How does a small helical protein grip a site built mostly from loops, where greasy methionines lie among charged side chains and exposed backbone? It has to cover the nonpolar surface while finding partners for the polar groups it takes away from water. That is the problem posed by the nitrous oxide reductase accessory protein NosL from a Calditrichota bacterium.

Target sequence: MKKKFHWLVLWLLGSFLVGGCTPSPAPIRYGQDNCAHCQMLVMDAHFGTELVTDKGKIYVFDSIECLAWHSTASRMPPGQVHSRWVTPVDAPGTLVDAAGAFYLASDNLRSPMGMNLSAFRDESTARSFQQNYGGEVLRWDGVTALVGRRWGQSQ

The starting minibinder, 69 residues long: EELDLEEVKRMSDYEFLRRYPRFYRKFRRNPRKRREYEELALELGLTKKEIFIYIYLYDPDLYRYLISD

Predicted starting complex, target first:
Amino acid sequence: MKKKFHWLVLWLLGSFLVGGCTPSPAPIRYGQDNCAHCQMLVMDAHFGTELVTDKGKIYVFDSIECLAWHSTASRMPPGQVHSRWVTPVDAPGTLVDAAGAFYLASDNLRSPMGMNLSAFRDESTARSFQQNYGGEVLRWDGVTALVGRRWGQSQ
Amino acid sequence: EELDLEEVKRMSDYEFLRRYPRFYRKFRRNPRKRREYEELALELGLTKKEIFIYIYLYDPDLYRYLISD
Repeated sequence: MKKKFHWLVLWLLGSFLVGGCTPSPAPIRYGQDNCAHCQMLVMDAHFGTELVTDKGKIYVFDSIECLAWHSTASRMPPGQVHSRWVTPVDAPGTLVDAAGAFYLASDNLRSPMGMNLSAFRDESTARSFQQNYGGEVLRWDGVTALVGRRWGQSQ
Repeated sequence: EELDLEEVKRMSDYEFLRRYPRFYRKFRRNPRKRREYEELALELGLTKKEIFIYIYLYDPDLYRYLISD
């Protein structure tokens, strides 16, 4: 009886240890966190972004453009990035996976570092904003290409 | 030194960061002023480059500090 009970407790403890190892984002501390690219405060809750490494380190950025630029192979070794997270512009205080998001590049929706990129959870919302503000709807690969062209040309 | 405002307005924000790297580093070492201007930028919808232009125009003592060695 006592030996079987001790084995059950060890089994339950082992189950808890297996469940807790996935790198994940943390809440952004607006007005406190520094952008890992431009070194200014992350102030605007509509534009906060994160990069999470395979080891669980979190880099916070003030904008989609800072995330996109900083996370390229020229700034981070390939294979160290676990996930990237963006704020839907219509849901400040939340983070969604950057790879699944939709984006609008529109000069009528200004962003902190001037690429004027906004994120959305779904395409229909991005298209609705596009109808109202103009601009181009993009996916993540389109965002990185745009930032690379605009910011890479100045090099 | 005098800022060429038309040139700075035409720069990308990345190009601006490379041209004025001391501005951001020295700004971080002055946390009260950094917070003051970052809060103003949020209120007025200014980019980070536009904060620098604002400081040049309206706070020349801080500007001179931020660009100094």

All the structures and binding outcomes here are computer predictions, with nothing measured at the bench.

Does Leu42→Phe impair this binder's hold on the target? Yes, predicted binding is impaired. Leu42, in the binder's fourth helix, rests against the target's Asp44, and with phenylalanine there the model finds no reliable bound arrangement. The rigid ring may fit poorly where leucine sat.

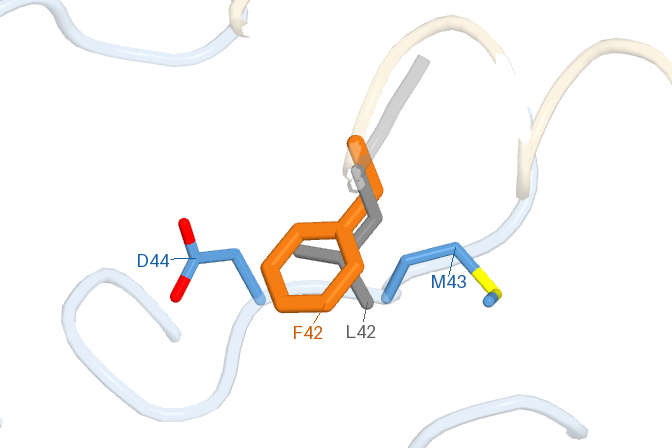
Leu42→Phe beside target Met43 and Asp44, with the old side chain gray, the new one orange and target residues blue. In every panel, a dashed line is a polar contact in that particular model; some don't hold up in repeat predictions, and the text doesn't count them.

Should the Glu38→Lys mutant bind worse than the running best, which is still the starting design? Yes, it is predicted to. Glu38 lies against target Met40, Leu41 and Met43 and hydrogen-bonds to the Leu41 backbone. Lysine's side chain cannot accept such a bond, which may be why this mutant has no convincing placement.

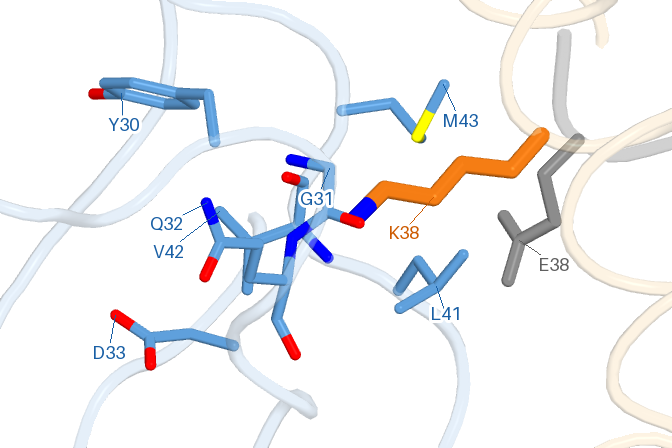
Glu38→Lys laid onto the earlier design's pose, near target Leu41, Val42 and Met43.

Which word suits the binding of Lys48→Tyr, stronger or weaker? Weaker, by prediction. Lys48, in the fifth helix, touches target Met40, Pro112 and Met113, forms a salt bridge with Asp62, and hydrogen-bonds to the backbones of Leu41 and Pro112. The mutant cannot be placed with confidence, perhaps because tyrosine is too bulky for this niche.

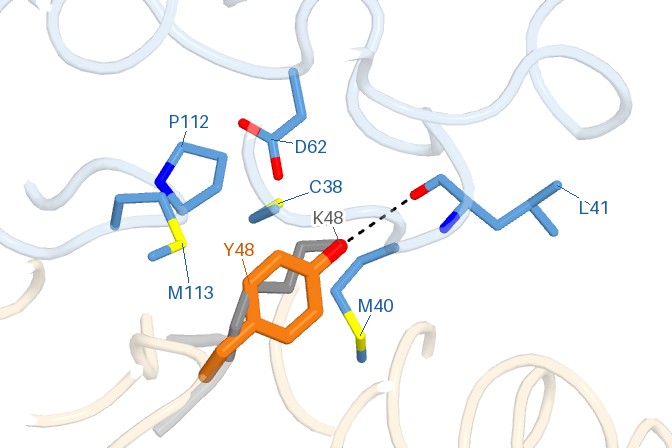
Lys48→Tyr among target Met40, Asp62, Pro112 and Met113.

Is Leu42→Gly/Thr47→Arg an upgrade? No, a predicted downgrade, with no dependable complex. Glycine removes the side chain that met target Asp44 and may loosen the helix, while arginine puts a long, charged group in the loop where Thr47 met target Pro112. Either swap could be responsible.

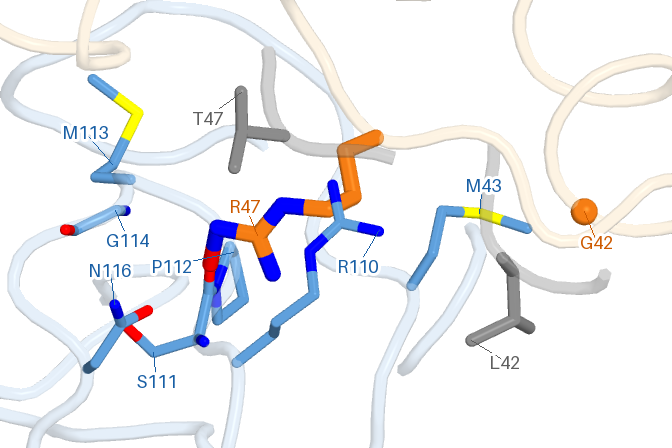
Leu42→Gly/Thr47→Arg with target Met43, Arg110 and Pro112.

Should we expect Lys48→Arg to leave binding intact, or change it? Leave it intact, the model says. Arginine keeps the salt bridge to target Asp62, the backbone hydrogen bonds and the packing against Met40, Pro112 and Met113. One long cation apparently stands in for another, and with no clear gain the running best keeps lysine.

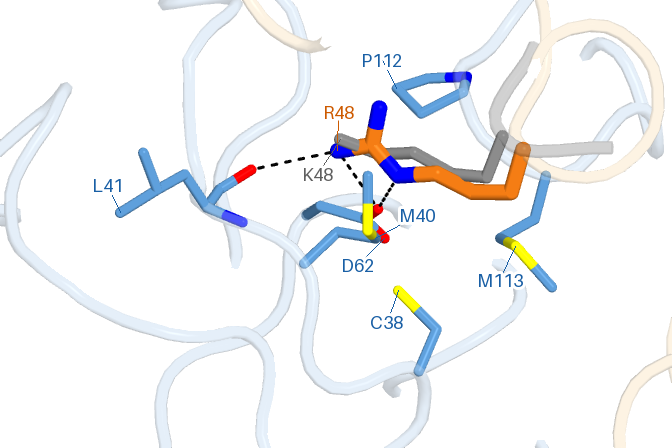
Lys48→Arg among target Met40, Leu41, Asp62 and Pro112.

If Arg28→Tyr/Thr47→Asn were made, would binding suffer? Yes, modelled binding suffers. Arg28, in the third helix, had hydrogen-bonded to target Gln39, and Thr47 had leaned on target Pro112. Losing arginine's reach or threonine's methyl group might matter, but the mutant's placement is uncertain and the two effects cannot be separated.

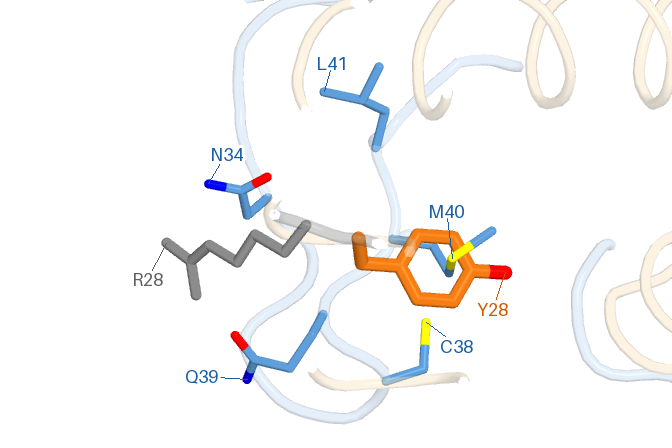
Arg28→Tyr laid onto the earlier design's pose, near target Asn34 and Gln39.

Does Glu39→Pro impair binding? Yes, computed binding is impaired, and no clear bound pose emerges. Glu39 only grazes target Met43, so there is little contact to lose. Proline could distort the fourth helix, though glutamate itself may also be useful here.

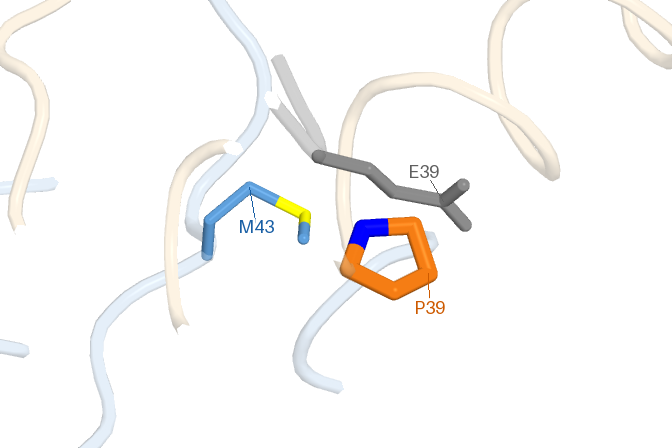
Glu39→Pro next to target Met43.

Should Ser12→Thr/Glu39→Asp bind worse than the running best? Yes, the prediction is worse, again without a trustworthy pose. Ser12, in a binder loop, just brushes target Trp151 and Ser154, as Glu39 does Met43, so the contacts explain little. Aspartate, like proline, suits helices less well than glutamate, but the threonine could equally be at fault.

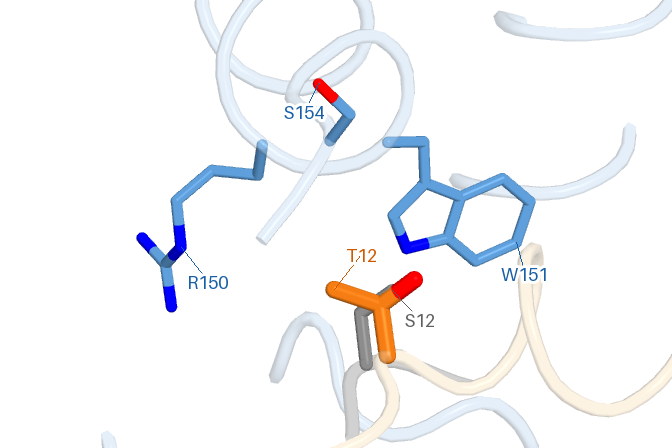
Ser12→Thr near target Arg150, Trp151 and Ser154.

Stronger or weaker for Glu38→Lys/Glu50→Leu? Weaker in the model, which cannot settle on a complex. Besides disturbing the bond from position 38 to the target's Leu41 backbone, this mutant removes the charge that pairs Glu50 with target Arg110. Since Glu38→Lys is unfavorable alone, the leucine's share remains unknown.

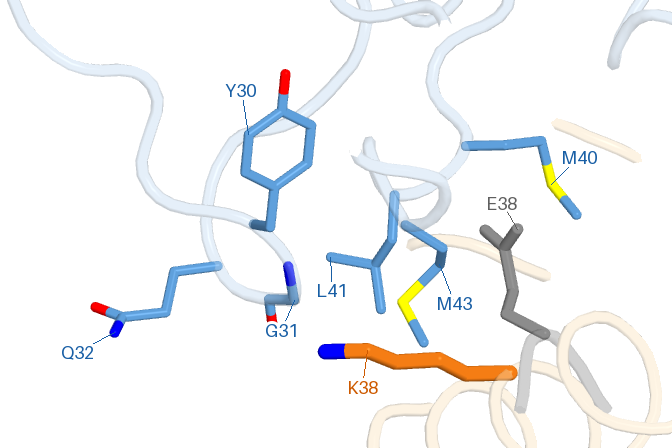
Glu38→Lys laid onto the earlier design's pose, with target Met40, Leu41 and Met43.

Is Arg35→Val an upgrade? Yes, a predicted upgrade, and it becomes the running best. Arg35, in the fourth helix, had hydrogen-bonded to the backbone of target Gly31, whereas valine only skims Leu41. Elsewhere, binder Phe52 now meets target Met40, and binder Lys48 loses its salt bridge to Asp62. The gain may come from a reseating that covers Met40 better, more than from valine's own contact.

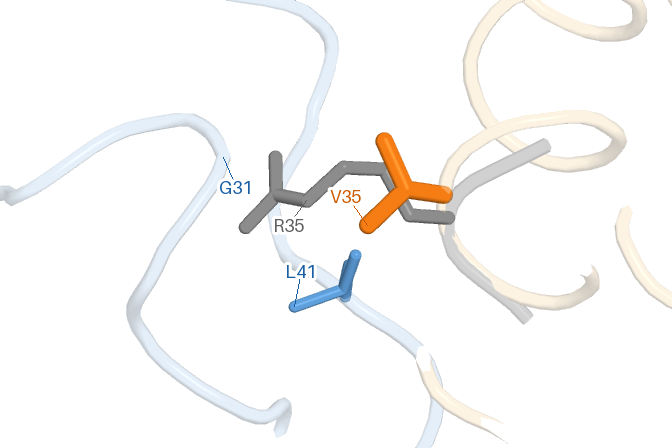
Arg35→Val with target Gly31 and Leu41.

Should we expect Arg18→Gln, added to this new running best, to leave binding intact or change it? Change it, and predicted binding is far worse, with no reliable pose. Arg18, in the second helix, has no lasting contact with the target, so the interface does not explain this. It might support the binder's own fold or charge balance.

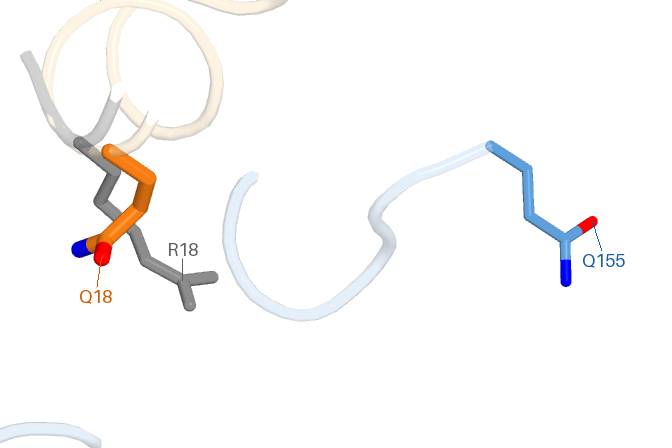
Arg18→Gln with target Gln155.

If Glu38→Gln/Lys48→His were made, would binding suffer? No, predicted binding improves greatly, and both swaps are carried forward. Gln38 keeps glutamate's packing on target Met40, Leu41 and Met43 and its bond to the Leu41 backbone. His48 gives up lysine's bond to that backbone but hydrogen-bonds to target Asp62, while staying against Met40, Pro112 and Met113. Binder Tyr14 also loses touch with target His37. Neutral polar groups probably cost less to bury among methionines than charges do, although neither swap can be credited alone.

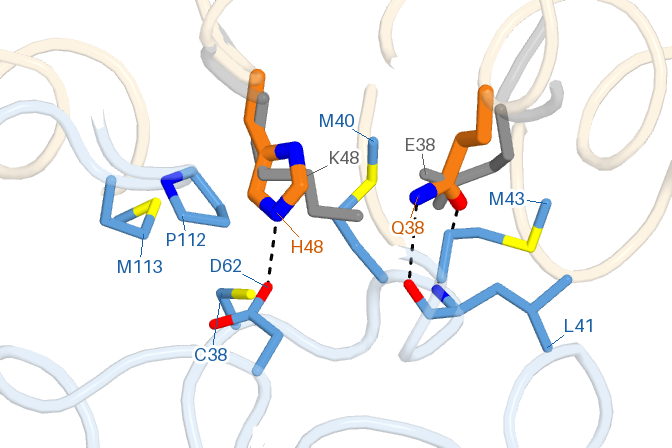
Glu38→Gln/Lys48→His among target Met40, Leu41, Met43, Asp62 and Pro112.

Does Gln38→Ser/Glu50→Asp impair binding? Yes, severely, according to the model, which no longer places the binder with any certainty. Both side chains get shorter. Serine may fall short of the target's Met40, Leu41 and Met43, and aspartate may pair less comfortably with its Arg110.

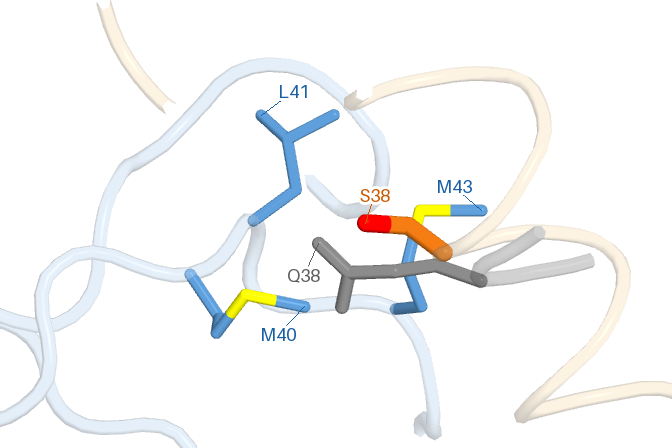
Gln38→Ser facing target Met40, Leu41 and Met43.

Should Glu50→Asp by itself bind worse than the running best? Yes, it is predicted to, so glutamate stays. The salt bridge to target Arg110 survives, and binder Tyr14 even gains contact with target Ser154, so the contacts offer no clear cause. The loss is milder than the double mutant's, which suggests that Gln38→Ser did harm of its own.

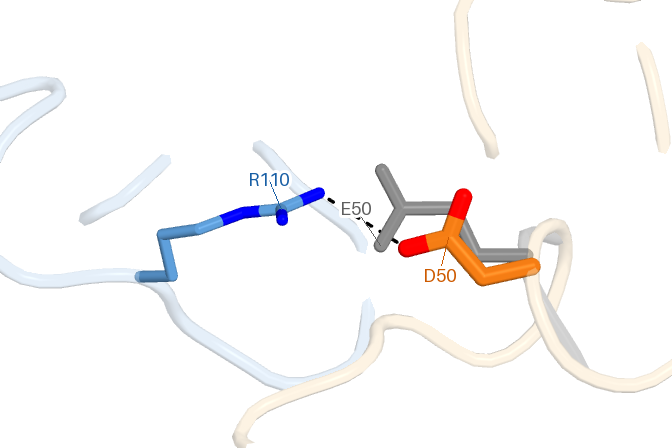
Glu50→Asp opposite target Arg110.

Which word fits Tyr14→Gln, stronger or weaker? Stronger, as computed, and the swap joins the running best. Tyr14, in the second helix, lay against target Trp69 and Trp151. Glutamine keeps both contacts and adds a hydrogen bond to target His37, a plausible source of the gain.

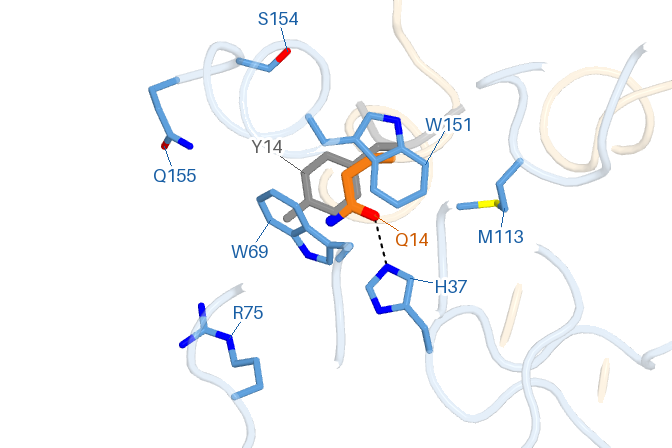
Tyr14→Gln among target His37, Trp69 and Trp151.

Is Phe27→Ile an upgrade? No, more of a sidegrade in predicted binding, and phenylalanine stays. Either residue reaches from the third helix to target Met40, although in the mutant binder Gln14 slips off target Trp69. Nonpolar bulk seems to serve here with or without a ring.

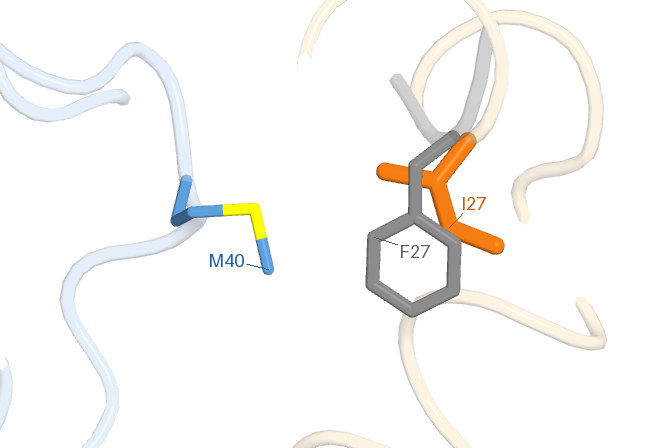
Phe27→Ile against target Met40.

The best design overall therefore carries Tyr14→Gln/Arg35→Val/Glu38→Gln/Lys48→His. Its modelled interface is confident, and it is predicted to bind far better than the start.

Final sequence: EELDLEEVKRMSDQEFLRRYPRFYRKFRRNPRKRVEYQELALELGLTHKEIFIYIYLYDPDLYRYLISD

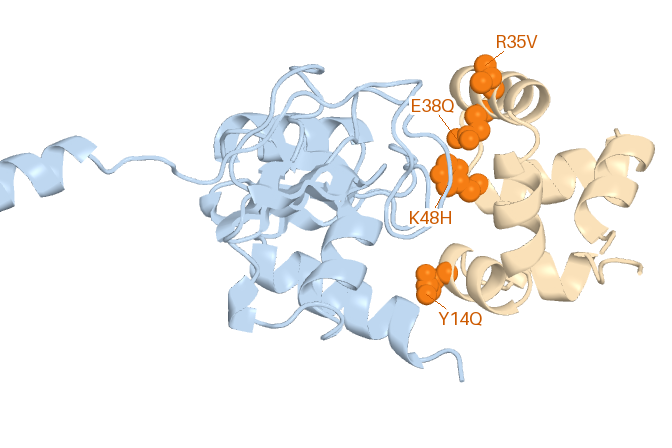
The whole final complex, with the target pale blue, the binder pale orange and the side chains that differ from the start as orange spheres.

So what does this target want? The predictions favor nonpolar cover for its Met40, supplied by binder Tyr24, Phe27 and Phe52, with isoleucine tolerated at 27 and valine preferred to arginine at 35. They also favor neutral side chains that both pack and hydrogen-bond: Gln14 against the target's tryptophans and His37, and, taken as a pair, Gln38 at its Leu41 backbone and His48 at its Asp62. Around these, binder Glu50 pairs with target Arg110, Leu42 rests on target Asp44, and Arg28 and the untested Arg34 engage target Asn34 and Gln39.

The predictions disfavor lysine and probably serine at binder position 38, tyrosine at 48, phenylalanine at 42, proline at 39 and the shorter acid at 50. They also favor keeping Arg18, which shows that a residue with no steady target contact is not necessarily free to change.